# Mutations at the interface between an antibody Fv and a Tagabacteria toxin

The surface covered by the antibody was a largely helical face on which basic side chains bordered a hydrophobic patch. It belonged to the cytotoxic translational repressor of a toxin-antitoxin stability system from Candidatus Tagabacteria. Every structure described here was predicted, and every binding outcome was computed from those models rather than measured.

Target sequence: MDRINKFLKSLSLSRRKEIRVLVERILKKDLINLDCKKLRGFSDIYRVRQGKIRIIFQKNIKEKNMIIVIKNRKEGTYKFSKKGP

Starting Fv: VH: QVQLQQSGAELARPGASVKLSCKASGYTFTRYEISWVKQRTGQGLEWIGENALLFNSTYHNEKFRGKATLTADKSSSTAYVQLSSLTSEDSAVYFCARDTDHSALAYWGQGTLVTVSA VL: DVLMTQTPLSLPVSLGDQASISCRSSQSLLDDDGNNYLEWYLQKPGQSPKLLIYKASNRASGVPDRFSGSGSGTDFTLKISRVEAEDLGVYYCFQLLFSPATFGGGTKLEIK

Folding the sequences together gives this model.
Amino acid sequence: MDRINKFLKSLSLSRRKEIRVLVERILKKDLINLDCKKLRGFSDIYRVRQGKIRIIFQKNIKEKNMIIVIKNRKEGTYKFSKKGP
Amino acid sequence: QVQLQQSGAELARPGASVKLSCKASGYTFTRYEISWVKQRTGQGLEWIGENALLFNSTYHNEKFRGKATLTADKSSSTAYVQLSSLTSEDSAVYFCARDTDHSALAYWGQGTLVTVSA
Amino acid sequence: DVLMTQTPLSLPVSLGDQASISCRSSQSLLDDDGNNYLEWYLQKPGQSPKLLIYKASNRASGVPDRFSGSGSGTDFTLKISRVEAEDLGVYYCFQLLFSPATFGGGTKLEIK
Repeated sequence: MDRINKFLKSLSLSRRKEIRVLVERILKKDLINLDCKKLRGFSDIYRVRQGKIRIIFQKNIKEKNMIIVIKNRKEGTYKFSKKGP
Repeated sequence: QVQLQQSGAELARPGASVKLSCKASGYTFTRYEISWVKQRTGQGLEWIGENALLFNSTYHNEKFRGKATLTADKSSSTAYVQLSSLTSEDSAVYFCARDTDHSALAYWGQGTLVTVSA
Repeated sequence: DVLMTQTPLSLPVSLGDQASISCRSSQSLLDDDGNNYLEWYLQKPGQSPKLLIYKASNRASGVPDRFSGSGSGTDFTLKISRVEAEDLGVYYCFQLLFSPATFGGGTKLEIK
């Protein structure tokens, strides 16, 4: 939560709302029509993309999904996944 | 039925603090955000900030940083704004308002009048 | 802060007239998602504000279809096709794309 709140602190009301709406959908396991992909090298970690916003979460079958990271896309860089420079 | 019930009018002296409440009902309290809006008598509206209950965090208009402190109690479904170091400039009606997925201030409380008199 | 300028400050009308209220922002409210983050509110005397329009042109639930919002970027308009007594009060535009969110100064719709 602290990293997520630090990121959100810099955003406008509309951007925080957009993120809240996406997070609620992810927690309810409502992924229909979301740009959602599994991250390479993980069995249960997924990424939702909308505009410049990226949300990384752990998908759980029996429990609620868990939000890991919320961030902006950086040009040509993936900060969460292990990528060569 | 969404309802936001605000606390009663406050009369305070300069330098004091007051804490205003906004009790929510008719929905899951943490699902939506509560904003606070100030309106001085005969004047327009100012956005103070919001309590993002899902994230356990608050975000303020910089104008109100240090003046207004936003908190919430999830067990009672109540949002609060505390106004500190009161001056006559703080005399106003204070509204709470809840958002929707598409709009910022869709449901409003009835407002709480704060009067600061020397 | 984004400055929101409303004109006119006061708009006298007869019941049944069309009314048109302008809101200009100091920065574009059109986001890269294609939405304009501009809302309209009505505050009747002695009451809390009420949401009329969100994302520039979408009516909120329960708002009569005589209200319409239009515009994009920096120029926005609220139109009331046939003013009724319950429409009187102060109209505010509100932007939420930039921090802090800001209101316009208001337009008072009143009887001639």

Residues were numbered sequentially along each chain, not by an antibody scheme. In the starting model, heavy-chain Glu50, Asp99 and Asp101 formed salt bridges to the cluster of target Arg16, Lys17 and Arg20. Heavy-chain Leu54, Phe55 and Tyr59 covered the patch around target Leu8 and Val23, while the light chain met the stretch from target Ser12 to Arg15. This design served as the first running best.

## 1. Heavy-chain Ser57Tyr/Asp101Glu

Once Ser57Tyr/Asp101Glu was introduced, the predicted interaction weakened sharply. Heavy-chain Ser57 in CDR-H2 had only grazed target Asn5, whereas Asp101 in CDR-H3 had paired with target Arg20 and rested against Val21. The variant could not be placed reliably. Either the bulky ring or the longer acid may have spoiled the fit.

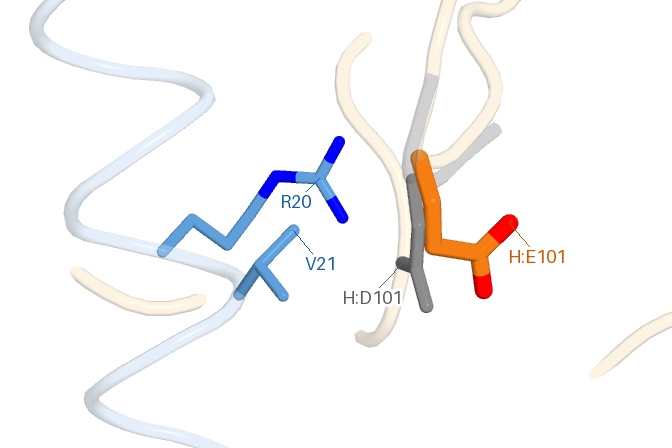
Heavy-chain Asp101Glu, with the old side chain in gray, the new one in orange, and target Arg20 and Val21 in blue. In every panel, a dashed line is a polar contact in that particular model; only those that persist from model to model count as bonds in the text.

## 2. Heavy-chain Tyr59Trp and light-chain Leu96Thr

With Tyr59Trp/Leu96Thr, computed binding came out far weaker than for the running best. Heavy-chain Tyr59 in CDR-H2 had lain against target Leu8, Lys9 and Arg16. Light-chain Leu96 in CDR-L3 had covered target Leu13 and Ser14, hydrogen-bonding to the latter through its backbone. No dependable arrangement emerged, so crowding by the indole could not be distinguished from loss of leucine packing.

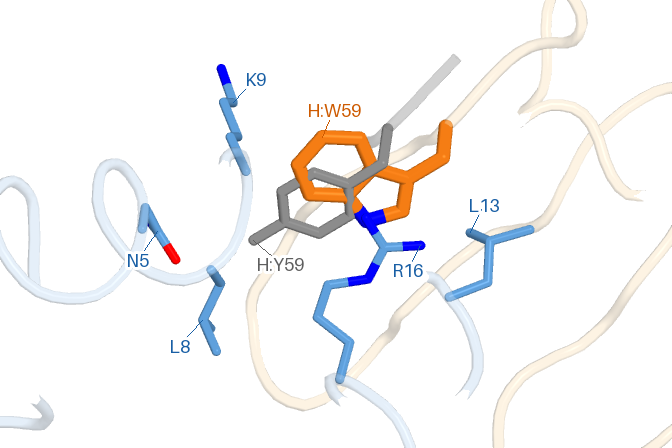
Heavy-chain Tyr59Trp beside target Asn5, Leu8, Lys9, Leu13 and Arg16.

## 3. Heavy-chain Tyr32Val

What Tyr32Val did, in essence, was greatly reduce predicted binding. The CDR-H1 tyrosine had merely brushed target Arg20, yet its replacement left the binding geometry uncertain. So light a contact did not explain the loss, although the ring may have supported the surrounding loops in a way that a short, branched valine could not.

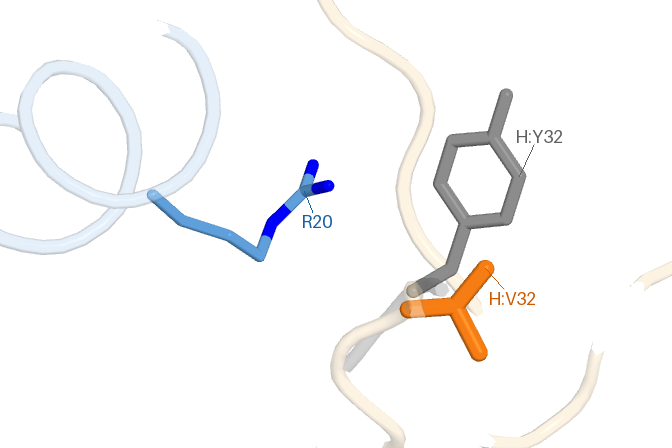
Heavy-chain Tyr32Val beside target Arg20.

## 4. Light-chain Asp31Glu/Ser99Leu

The pair modeled in this trial was Asp31Glu/Ser99Leu, and it appeared to impair binding. Light-chain Asp31 in CDR-L1 had formed a salt bridge with target Arg15, and Ser99 in CDR-L3 had skimmed target Leu11 and Ser12. The variant's placement was too uncertain to assign new contacts. A longer acid might have misaligned the bridge, or leucine might have crowded the target loop.

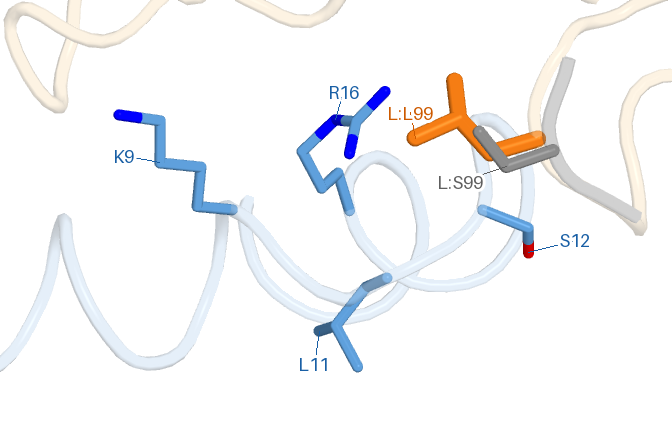
Light-chain Ser99Leu, laid onto the earlier design's pose, with target Lys9, Leu11, Ser12 and Arg16.

## 5. Heavy-chain Ala52Phe and light-chain Ser99Asp

Predicted binding by the Ala52Phe/Ser99Asp variant surpassed that of the running best, and both mutations were carried forward. Heavy-chain Ala52 in CDR-H2 had made no consistent contact, but phenylalanine reached target Leu8, Arg16 and Arg20. A flat ring could plausibly nestle between a leucine and the long stems of two arginines.

Nearby, heavy-chain Phe55 exchanged target Arg20 for Ile70, and heavy-chain Tyr32 settled against target Arg20. Light-chain Asp99 stayed peripheral, just reaching target Leu11, Ser12 and Arg16. This trial alone could not apportion the gain.

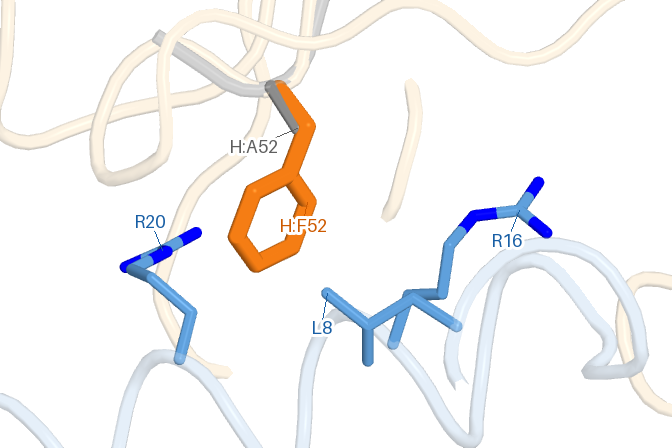
Heavy-chain Ala52Phe with target Leu8, Arg16 and Arg20.

## 6. Heavy-chain Ser57Leu and light-chain Tyr37Phe

In a word, the prediction for Ser57Leu/Tyr37Phe was worse. Heavy-chain Leu57 pressed against target Asn5 and Leu8, where serine had made little contact, and light-chain Phe37 in CDR-L1 kept the tyrosine's packing against target Ser14. Other contacts formed, but heavy-chain Phe55 lost target Ile70. Either added bulk in CDR-H2 or the missing tyrosine hydroxyl could have outweighed the new packing.

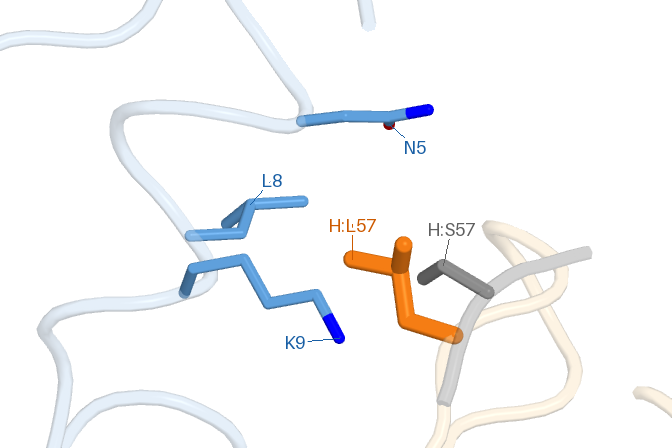
Heavy-chain Ser57Leu with target Asn5, Leu8 and Lys9.

## 7. Heavy-chain Tyr32Arg/Ala104Arg

Once Tyr32Arg/Ala104Arg was in place, the modeled interaction weakened severely, and no trustworthy complex was obtained. Heavy-chain Tyr32 had leaned on target Arg20, while Ala104 in CDR-H3 had sat at the edge of target Leu13 and Lys17. Both mutations put long, positive side chains near basic target residues, making repulsion and crowding plausible causes.

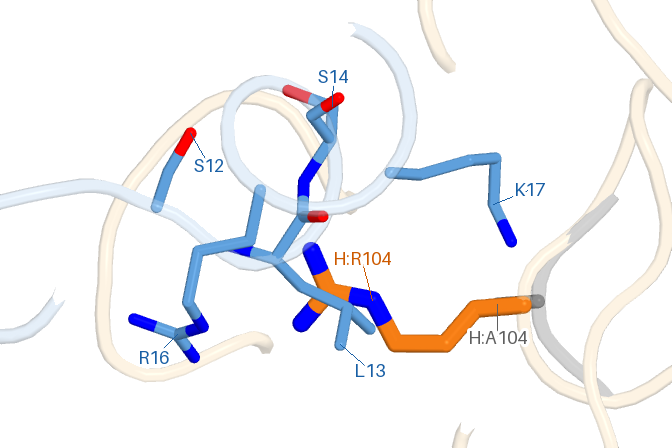
Heavy-chain Ala104Arg, laid onto the earlier design's pose, with target Ser12, Leu13, Ser14, Arg16 and Lys17.

## 8. Heavy-chain Arg31Ser

With Arg31Ser, predicted binding came out stronger, and this variant became the running best. The CDR-H1 arginine had lain against target Glu24 but also near the like charge of target Lys28. Serine gave up both and formed a backbone hydrogen bond to target Arg20. Relief of repulsion probably contributed to the gain, which came even though heavy-chain Glu33 lost its salt bridge and packing with that arginine.

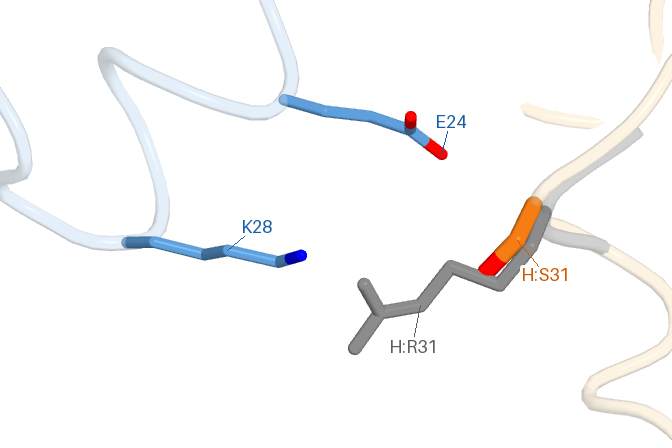
Heavy-chain Arg31Ser beside target Glu24 and Lys28.

## 9. Heavy-chain Glu33Asp/Asp101Phe

The net effect of Glu33Asp/Asp101Phe was to reduce computed binding. Heavy-chain Asp33 in CDR-H1 gained a salt bridge with target Arg20, which the glutamate had only grazed. Heavy-chain Phe101 kept the contact with target Val21 and hydrogen-bonded through its backbone to Lys17, but surrendered the aspartate's bridge to Arg20. Heavy-chain Tyr32 and Thr100 also lost contacts with that arginine, suggesting that it was less well held overall.

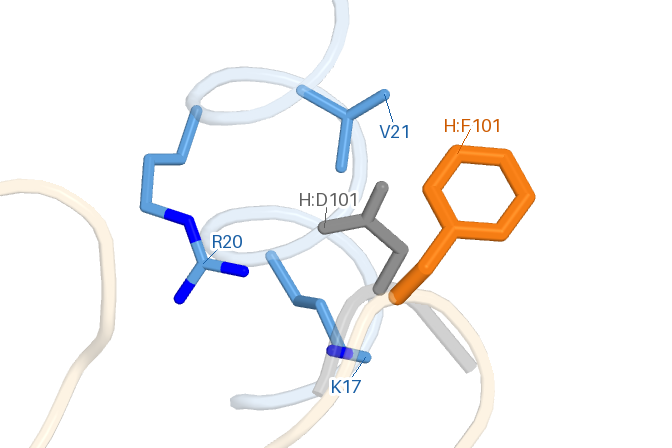
Heavy-chain Asp101Phe with target Lys17, Arg20 and Val21.

## 10. Heavy-chain Glu33Trp and light-chain Leu97Phe

When Glu33Trp/Leu97Phe was modeled, it appeared to impair binding heavily. Heavy-chain Glu33 had bordered target Arg16, Lys17 and Arg20, and the backbone of light-chain Leu97 in CDR-L3 had hydrogen-bonded to target Ser12. The variant found no convincing orientation. Replacing an acid with a large indole beside the basic cluster was a plausible cause, although the phenylalanine could not be excluded.

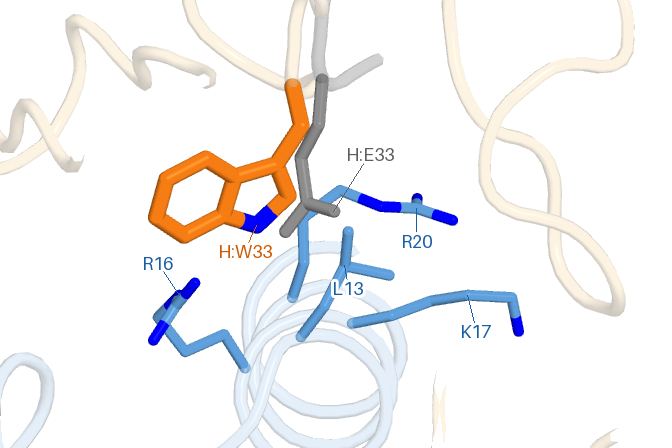
Heavy-chain Glu33Trp with target Leu13, Arg16, Lys17 and Arg20.

## 11. Heavy-chain Ala104Leu

Predicted binding by the Ala104Leu variant trailed far behind that of the running best. Alanine had lightly touched target Leu13 and Lys17, whereas leucine packed against Leu13. This seemingly suitable hydrophobic contact did not account for the result. There may have been too little room in this part of CDR-H3 to accept a larger side chain without strain.

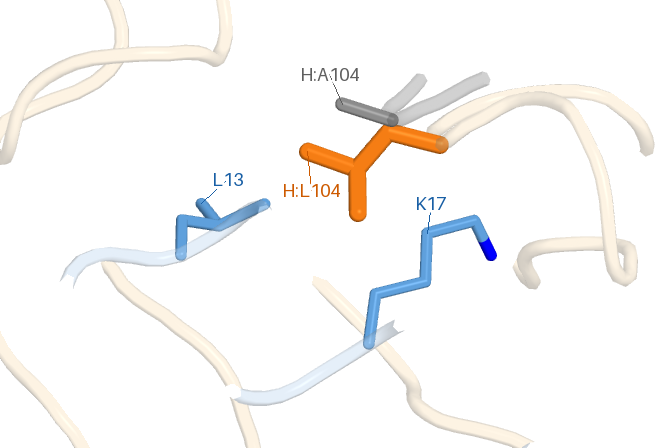
Heavy-chain Ala104Leu beside target Leu13 and Lys17.

## 12. Heavy-chain Ser31His and light-chain Phe98Leu

Summed up in a word, the predicted effect of Ser31His/Phe98Leu was neutral, and neither mutation was kept. Heavy-chain His31 preserved the backbone hydrogen bond to target Arg20, and light-chain Leu98 in CDR-L3 remained as marginal to target Ser12 as phenylalanine had been. Target Arg20 regained its bridge to heavy-chain Glu33 but lost the packing of heavy-chain Tyr32. Because histidine is mostly uncharged, the result fitted the idea that charge had been the drawback of heavy-chain Arg31.

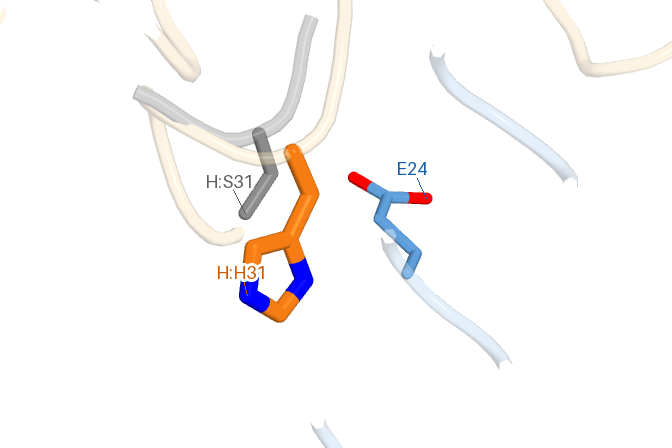
Heavy-chain Ser31His beside target Glu24.

## 13. Heavy-chain Phe52Ala

Once Phe52Ala restored the original residue, the predicted interaction weakened. The ring's contacts with target Leu8, Arg16 and Arg20 vanished, and heavy-chain Phe55 returned from target Ile70 to Arg20. Since light-chain Asp99 was still present, this reversion isolated a contribution from the phenylalanine, while leaving the value of the aspartate unresolved.

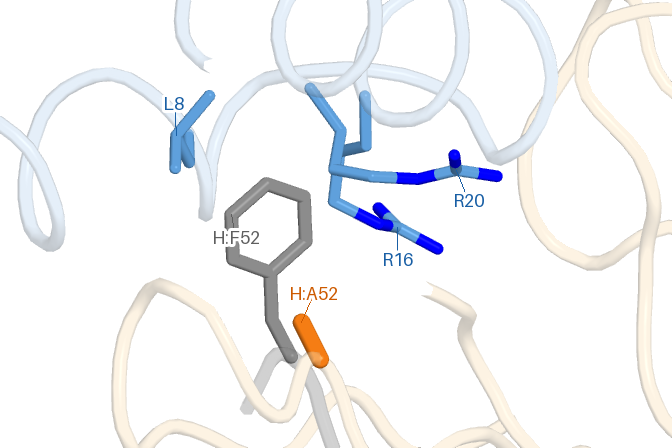
Heavy-chain Phe52Ala with target Leu8, Arg16 and Arg20.

## 14. Heavy-chain Leu54Val/Leu105Phe

With Leu54Val/Leu105Phe, computed binding came out stronger than for the running best, and both mutations were retained. Heavy-chain Val54 in CDR-H2 lay against target Arg20 and Val23, as leucine had, while heavy-chain position 105 in CDR-H3 made no lasting target contact with either side chain. Heavy-chain Glu33 recovered its packing and salt bridge with target Arg20. The benefit may therefore have come from an adjustment of the loops by either mutation or both.

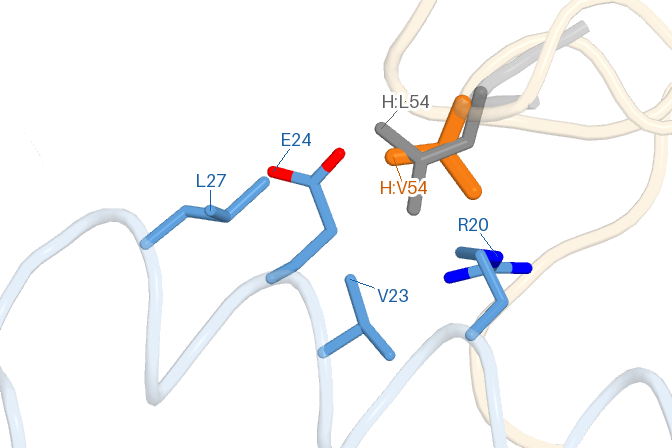
Heavy-chain Leu54Val with target Arg20, Val23, Glu24 and Leu27.

## 15. Heavy-chain Ala104Leu

What Ala104Leu did in this background was reduce predicted binding drastically. Leucine again turned a glancing contact with target Leu13 into packing. Although hydrogen bonds appeared elsewhere, heavy-chain Ser103 lost its backbone bond to target Lys17, and heavy-chain Glu33 lost its bridge to target Arg20. A large penalty in both backgrounds supported the inference that this site needed a small residue.

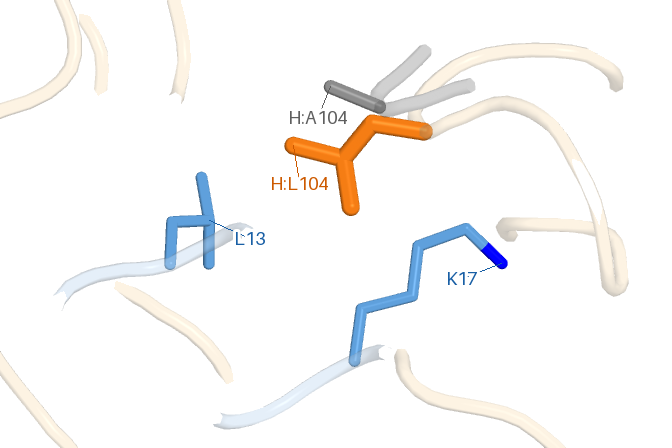
Heavy-chain Ala104Leu with target Leu13 and Lys17.

## 16. Light-chain Leu97Lys

The mutation modeled here was Leu97Lys, which appeared to leave binding essentially unaffected and was not adopted. Lysine kept the hydrogen bond that leucine had made to target Ser12. That bond came from the CDR-L3 backbone, which probably explained why so different a side chain was tolerated.

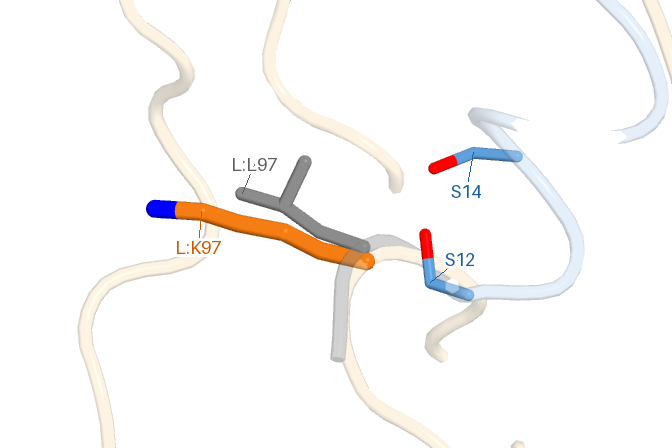
Light-chain Leu97Lys beside target Ser12 and Ser14.

## The resulting design and the preferences of the target

The best design overall was that of trial 14, which combined heavy-chain Arg31Ser/Ala52Phe/Leu54Val/Leu105Phe with light-chain Ser99Asp. Its interface was modeled with confidence, and its predicted binding far exceeded that of the starting Fv.

Final Fv: VH: QVQLQQSGAELARPGASVKLSCKASGYTFTSYEISWVKQRTGQGLEWIGENFLVFNSTYHNEKFRGKATLTADKSSSTAYVQLSSLTSEDSAVYFCARDTDHSAFAYWGQGTLVTVSA VL: DVLMTQTPLSLPVSLGDQASISCRSSQSLLDDDGNNYLEWYLQKPGQSPKLLIYKASNRASGVPDRFSGSGSGTDFTLKISRVEAEDLGVYYCFQLLFDPATFGGGTKLEIK

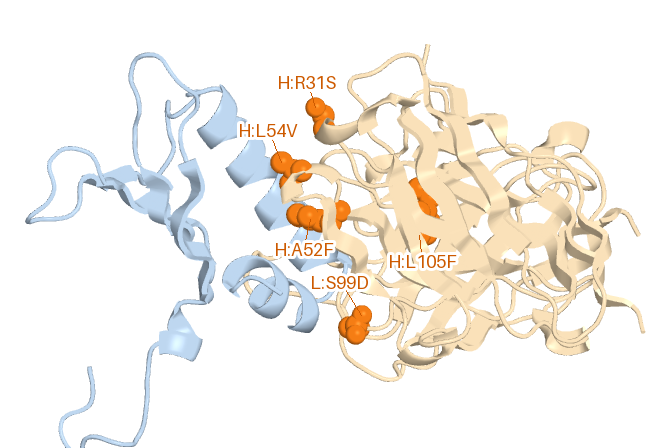
The whole final complex, with the target in pale blue, the binder in pale orange, and side chains that differ from the start as orange spheres.

The predictions favored a binder that met the target's basic residues with acids. Heavy-chain Glu33, Asp99 and Asp101 surrounded target Arg20, with Asp99 also reaching target Lys17, and heavy-chain Glu50 paired with target Arg16. Light-chain Asp31 and Asp32 engaged target Arg15 and Lys52, respectively. At heavy-chain position 31, near target Lys28, a neutral residue was preferred to arginine.

They also favored aromatic side chains in CDR-H2 over the patch around target Leu8. Heavy-chain Phe52 had the most direct support, with Phe55 and Tyr59 extending the cover and the aliphatic Val54 meeting target Val23. Heavy-chain Trp47 and light-chain Tyr37 and Leu96 enclosed target Leu13 and Ser14.

The clearest changes to avoid were enlarging heavy-chain Ala104 and giving up the ring of heavy-chain Tyr32. Bulk at heavy-chain position 57 and replacement of the salt-bridging acids also fared poorly, though only in paired mutations. In these models, added bulk helped where it appeared to fill vacant space, and a new hydrophobic contact alone was no assurance of stronger predicted binding.